The target is the transposon-transfer assisting protein from Bacillota.

Target sequence: MRNVNLEENELTITAIFQQHTKEETIQTLKEALEVLEQEESDSENDEIIEIINSTVGKLQQIEDKYYYSLDLNYYLNNLEDDAYEA

Starting minibinder sequence: SSQRERLNKLYRKLMKYLKKIKKEVKEEIEELLKKTKDPEFVKRILKEYAIQEAKMKEGEKLGDSFKGNLLYAKAAGFAVGLFAEARRKAAQ

This is the structural model for those sequences.
Amino acid sequence: MRNVNLEENELTITAIFQQHTKEETIQTLKEALEVLEQEESDSENDEIIEIINSTVGKLQQIEDKYYYSLDLNYYLNNLEDDAYEA
Amino acid sequence: SSQRERLNKLYRKLMKYLKKIKKEVKEEIEELLKKTKDPEFVKRILKEYAIQEAKMKEGEKLGDSFKGNLLYAKAAGFAVGLFAEARRKAAQ
């Protein structure tokens, strides 16, 4: 199992925090975690923290070749279209 | 429709988080850049942040809408990356 599947919310998180490289994206997600973990704990923050943690773990496992084959900008554009239809 | 509802819920949570930290991220970037002795790096980060800040303001003008929230979230997420980059540079 060399390619780990990102769930929809994990793809969204990756796309939102996306930088130029996979490593930069991972570091950005880790910085977001640090800020969130400094905030007062509540159930909503815990859920976001869990999603970001899962995303970082999966991004660290996937191969760079697979990561860069993901068209995250196309994914975000499709999300806009879904919102527009509603 | 439940897929759209789950995504919209996620975006609202992210928006709440990103709006809460926006001022802190901006202030931290500015403080880190004061410690950085690389004028071209400082100029680039400030320029890139200004672009994202304009996008965040554009997203706010669209109100509490899926399109506006997504635009804001993407711009704010990129700004967190600029903070991470400035932090790494200041540690050198």

Every structure and binding outcome described here was predicted by computation, and none was measured.

The first mutant was V80L+A84Q, in the binder's third helix. Val80 had nestled among the target's Phe17, Thr28, Glu31 and Ala32, and Ala84 had rested against the same glutamate. The pair was evaluated for its predicted effect on binding, and the call was unfavorable. No reliable bound arrangement emerged. The larger side chains may have crowded a close fit, though either could have been responsible.

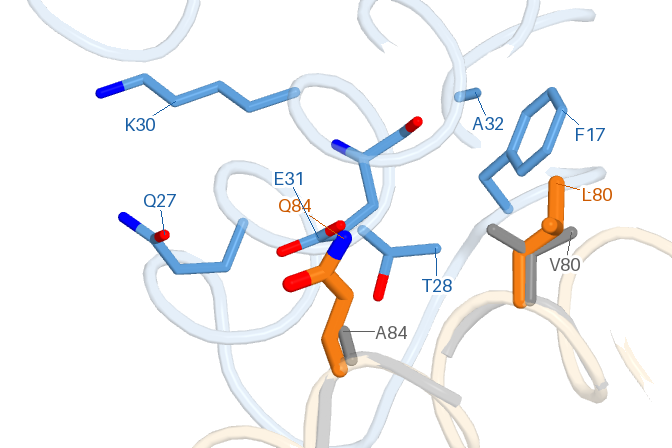
V80L+A84Q laid onto the earlier design's pose, with old side chains in gray, new ones in orange and target residues, including Phe17, Thr28, Glu31 and Ala32, in blue. The close-ups each come from a single predicted structure, whose polar contacts are dashed; the text follows the consensus of the predictions, so the two can differ.

G81F+F83L was also made in the starting design's third helix. Gly81 had grazed the target's Gln19 and Thr28, while Phe83 had lain against its Glu31. It seemed that the pair left predicted affinity lower. The binder could not be placed with confidence. An aromatic ring might not fit where glycine had been, but the two mutations were not separated.

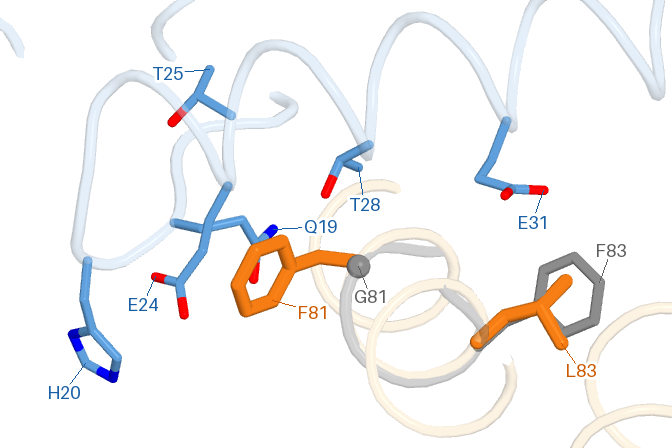
G81F+F83L laid onto the earlier design's pose, near target residues Gln19, Thr28 and Glu31.

R4K changed a first-helix arginine that had hydrogen-bonded to the backbone of the target's Ala83 and touched its Ala86. The mutant was predicted to keep about the same affinity and was not retained. Lys4 bonded to the backbone of the target's Asp82 instead, and the binder's Leu10 lost contact with target Thr12. One long, positive hydrogen-bond donor apparently served as well as another.

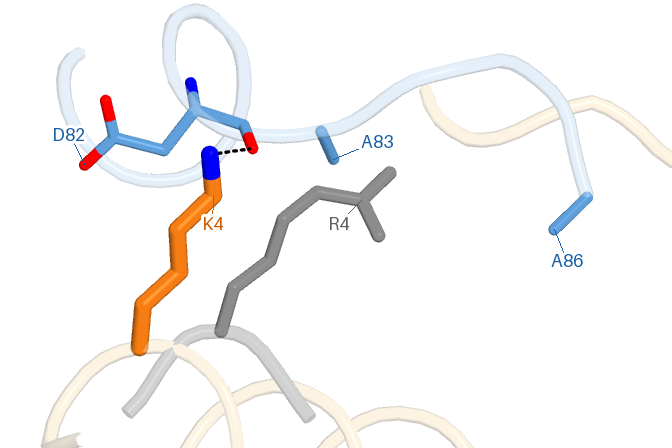
R4K beside target residues Asp82, Ala83 and Ala86.

L10T replaced a first-helix leucine that had leaned on the target's Asn9 and Thr12. The computed call on binding was worse, and the starting design stayed in place. The mutant had no dependable pose. Threonine is shorter, more polar and less suited to a helix than leucine, so it probably covered this stretch of the target less well.

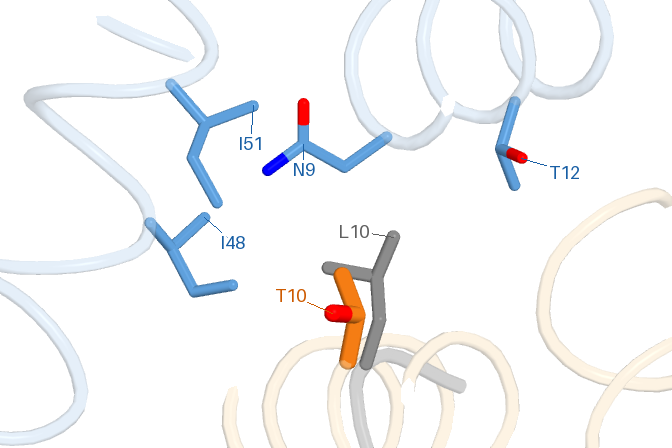
L10T with target residues Asn9, Thr12, Ile48 and Ile51.

L7V shortened a leucine, one helical turn earlier, that had touched the target's Leu79. Within the binder, this change increased predicted affinity, and the mutant became the best design so far. Val7 still reached Leu79, and the binder's Leu10 gained contact with target Ile13. The smaller side chain may have let the helix settle more snugly.

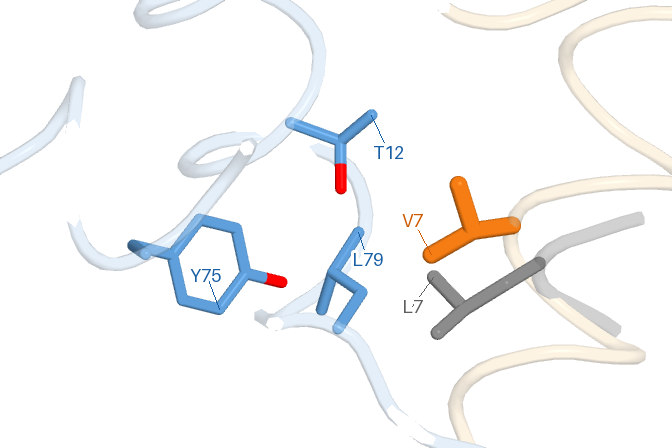
L7V with target residues Thr12, Tyr75 and Leu79.

E24K, added to the L7V design, reversed the charge of a first-helix residue that had only brushed the target's Val35. When its effect on binding was computed, the call was neutral, and it was dropped. Lys24 hydrogen-bonded to target Gln38 and the binder's Lys67 met target Glu80, but the salt bridge from binder Lys20 to target Glu39 disappeared. The gains and the loss may have cancelled.

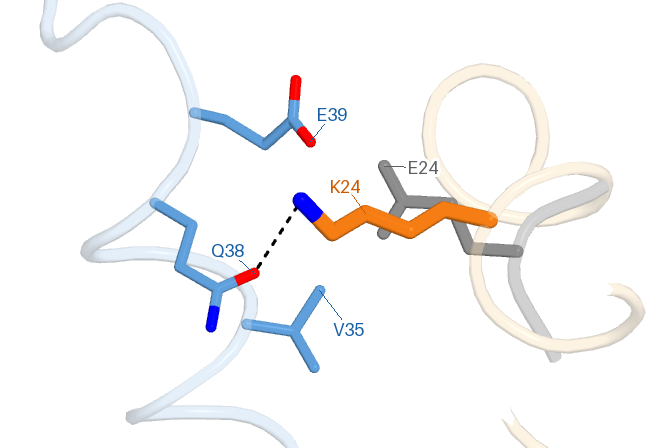
E24K near target residues Val35, Gln38 and Glu39.

L14F+Y17M altered the middle of the first helix. Leu14 had touched the target's Ile48, and Tyr17 had lain against its Val35 and Leu36 while hydrogen-bonding to the backbone of its Ala32. The pair appeared to leave modelled affinity below that of the L7V design. No trustworthy complex was obtained. Crowding by the new phenylalanine was one plausible cause, but the methionine's share could not be told apart.

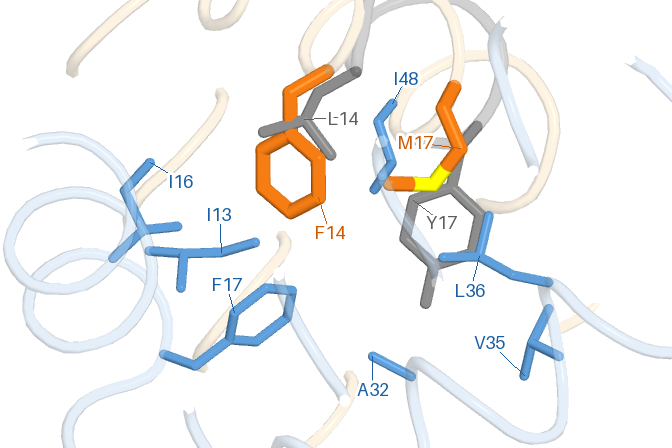
L14F+Y17M among target residues Ile13, Phe17, Ala32, Val35, Leu36 and Ile48.

Y17K+F78T changed that same tyrosine together with the third helix's Phe78, which had made only glancing contact with the target's Ile16, Gln18 and Gln19. This mutant was predicted to lose a great deal of affinity and was discarded. Its position on the target was uncertain. A charge near the target's nonpolar Val35 and Leu36 could have been costly, as could a threonine within the binder's helix.

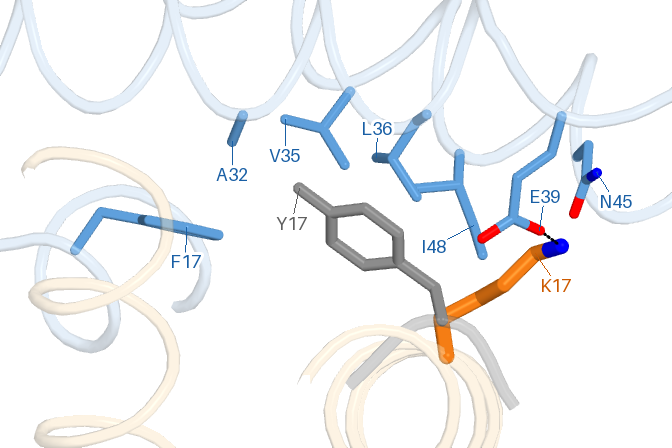
Y17K with target residues Ala32, Val35, Leu36 and Ile48.

F78Q replaced the same loosely engaged phenylalanine, again in the L7V design. The call on predicted binding was far better, making L7V+F78Q the best design so far. Gln78 hydrogen-bonded to the backbone of the target's Ile16 and Gln18, where a helix gives way to a loop. Backbone groups at helix ends often lack partners, and a glutamine amide can supply them as a phenyl ring cannot. This probably outweighed the contacts lost between binder Leu10 and target Ile13, and between binder Lys20 and target Glu39.

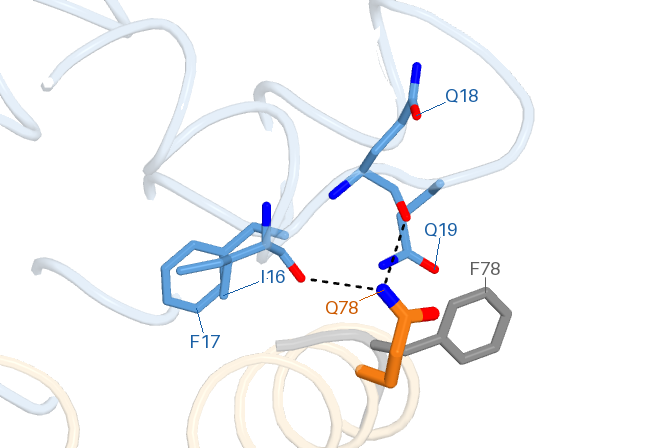
F78Q beside target residues Ile16, Phe17, Gln18 and Gln19.

R87K exchanged a third-helix arginine that had rested on the target's Glu31 and formed salt bridges with its Glu31 and Glu34. The change raised the binder's expected affinity and was carried forward. Lys87 made the same contacts, so these did not explain the gain. Both residues offered a positive charge to this acidic patch.

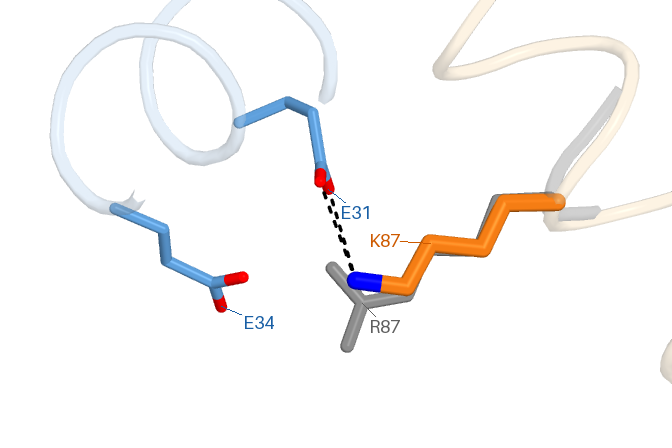
R87K with target residues Glu31 and Glu34.

G77L added a side chain to the third helix where glycine had lightly touched the target's Ile16, Phe17, Gln19 and Thr28. Judged against the best design so far, its predicted effect on binding was strongly unfavorable. No convincing pose was found. The helix probably passed so close to the target here that leucine had no room, a reminder that sparse contacts need not mean an empty pocket.

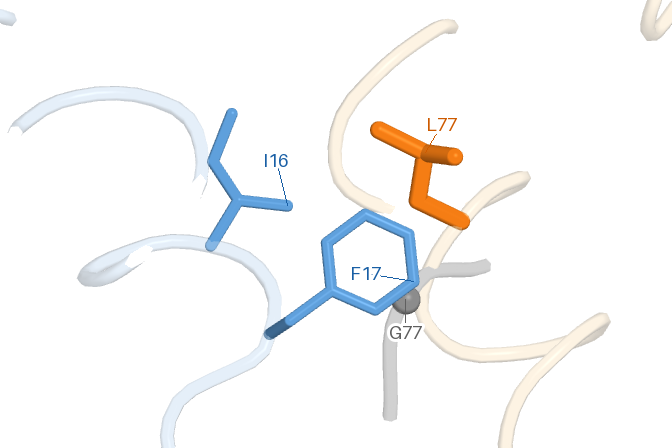
G77L next to target residues Ile16 and Phe17.

Y17F removed the hydroxyl from the binder's Tyr17, which by then lay against the target's Leu36, Glu44, Asn45 and Ile48 and bonded to the Asn45 backbone. It seemed to leave predicted affinity about where it was, and tyrosine stayed. Phe17 in the binder kept only the Leu36 contact. The binder's Leu14 drew away from target Ile16 and Phe17, and its Lys74 traded a backbone bond to target Ala15 for contact with target Leu76. The hydroxyl's bond was apparently worth little overall.

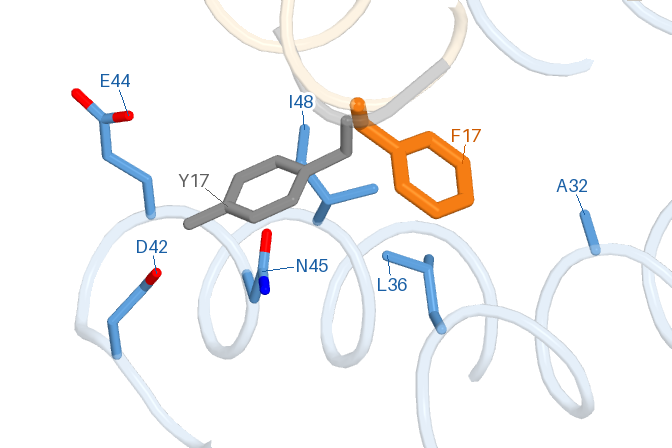
Y17F with target residues Leu36, Glu44, Asn45 and Ile48.

Q78Y put an aromatic ring in place of the binder glutamine that had bonded to the backbone of the target's Ile16 and Gln18. The mutant was expected to lose affinity, and glutamine was retained. Tyr78 rested on target Gln19 without those bonds. The binder's Lys20 regained its salt bridge to target Glu39, but its Leu14 lost target Ile16 and Phe17, and its Lys74 lost target Ala15. Those latter losses had been tolerated with Y17F, which pointed to the missing amide as the likely cause.

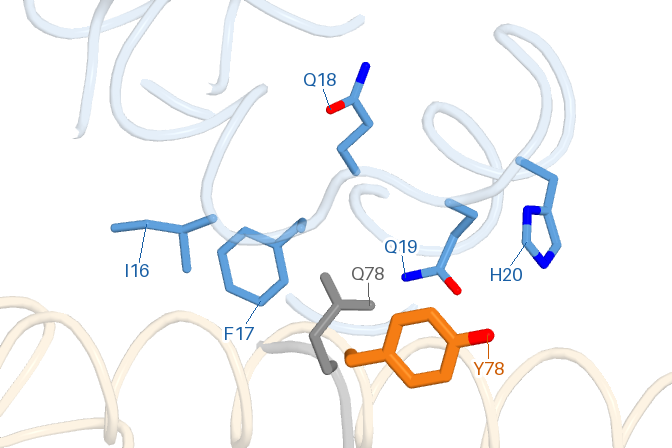
Q78Y beside target residues Ile16, Gln18 and Gln19.

L70N placed a polar residue in the third helix where leucine had contacted the target's Leu76 and Glu80. The computed call was no real difference in binding, so it was not adopted. Asn70 only skimmed target Tyr75 and Leu76. The binder's Lys74 moved from target Ala15 and Ile16 to target Leu76, and its Gln78 lost the bond to target Ile16. Leucine's packing here seemed dispensable, perhaps because the lysine partly replaced it.

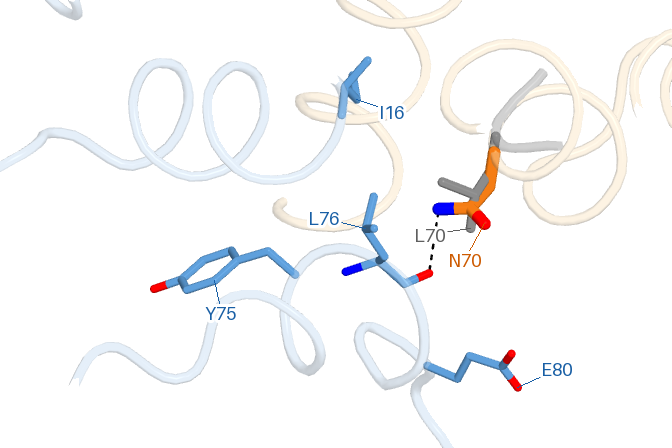
L70N near target residues Tyr75, Leu76 and Glu80.

Y17A+F83L removed an aromatic ring from each of the binder's contacting helices. Tyr17 had engaged the target's Leu36, Glu44, Asn45 and Ile48, and Phe83 had covered the target's Glu31 and Val35. Together the changes increased predicted affinity, and both joined the best design so far. Ala17 hardly reached the target, and Leu83 kept only Glu31. The binder's Lys20 formed a salt bridge with target Asp42 and its Glu24 met target Val35, while its Lys13 left target Ile48. Less bulk may have let neighboring residues seat better, although neither mutation was tested alone.

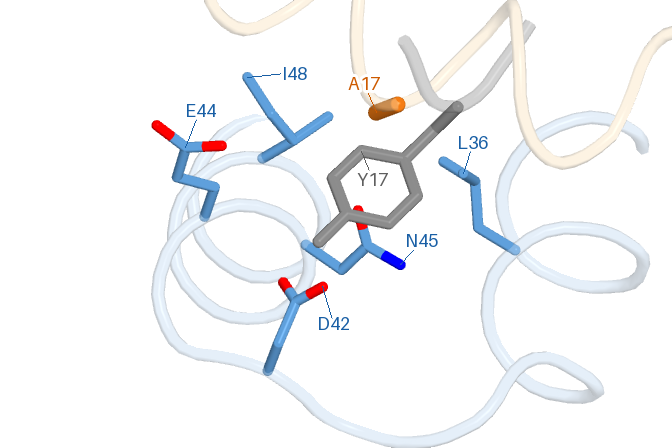
Y17A with target residues Leu36, Asp42, Glu44, Asn45 and Ile48.

E24K was then made in this new background, where the binder's Glu24 lay against target Val35. Its effect on binding was again computed, and the call was neutral, so glutamate remained. Lys24 kept that contact and hydrogen-bonded to target Gln38. Binder residues Arg4, Lys13 and Leu70 picked up target Asp82, Ile48 and Glu80, respectively, while binder Val7 lost target Glu8. Taken with the earlier E24K mutant, this suggested that the position tolerated either charge.

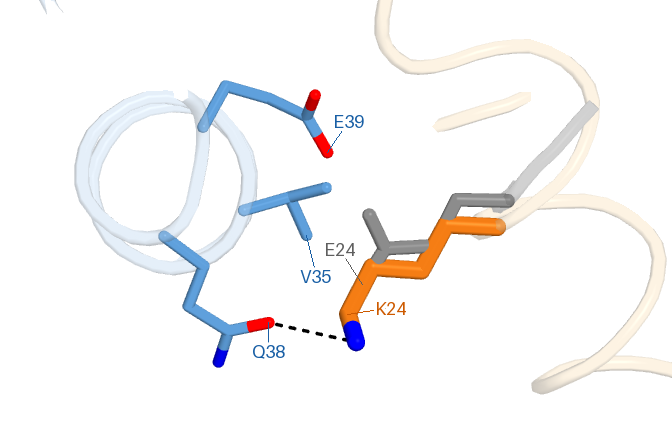
E24K beside target residues Val35, Gln38 and Glu39.

K74L replaced a third-helix lysine that had bonded to the backbone of the target's Ala15 and leaned on its Ile16. Modelled affinity appeared to stay about level, and the mutation was left out. Leu74 kept the Ile16 contact without the hydrogen bond. The binder's Lys13 regained target Ile48, while its Gln3 and Val7 lost their packing against target Glu8. Nonpolar contact, which either side chain could provide, may have been enough here.

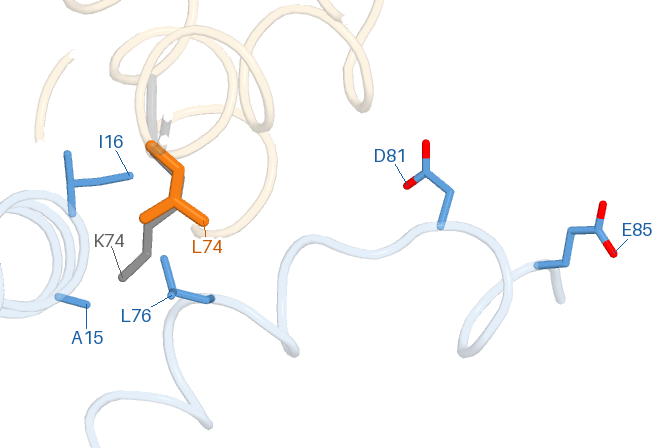
K74L with target residues Ala15, Ile16 and Leu76.

The best design overall carried L7V+Y17A+F78Q+F83L+R87K. It was predicted to bind far better than the start, with a confidently modelled interface.

Final sequence: SSQRERVNKLYRKLMKALKKIKKEVKEEIEELLKKTKDPEFVKRILKEYAIQEAKMKEGEKLGDSFKGNLLYAKAAGQAVGLLAEAKRKAAQ

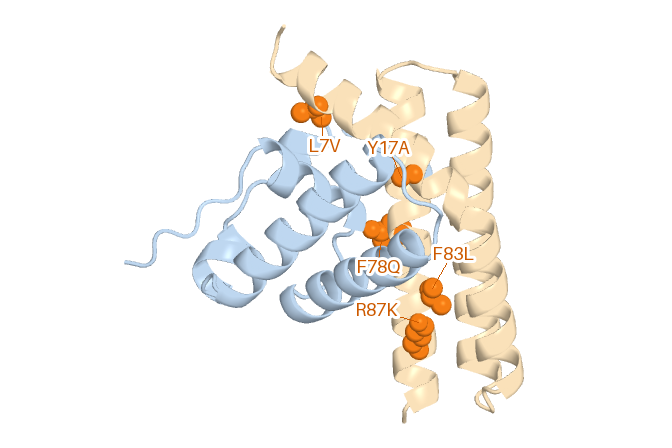
The whole final complex, with the target in pale blue, the binder in pale orange and the side chains that differ from the start as orange spheres.

For this target, the predictions favored a nonpolar core supplied by the binder's first and third helices. Binder Leu10, Tyr11, Leu14 and Leu18 covered the target helix from Asn9 to Phe17, binder Ile21 met target Val35 and Leu36, and binder Val80 fitted between target Phe17, Thr28 and Ala32. Beside this core, the clearest preference was for glutamine at binder position 78, where it could bond to the target's backbone, over an aromatic ring. The predictions also favored lysine over arginine at binder position 87, facing target Glu31 and Glu34, valine over leucine at position 7, and alanine at 17 together with leucine at 83. Binder positions 4, 24, 70 and 74 tolerated the substitutions tried, and an added hydrogen bond did not by itself ensure a gain.

The predictions argued against bulk at the binder's Gly77 and a short polar residue in place of its Leu10. Less certainly, because the evidence came from paired mutations, they disfavored larger side chains at binder positions 14, 80, 81 and 84, and lysine at 17 combined with threonine at 78.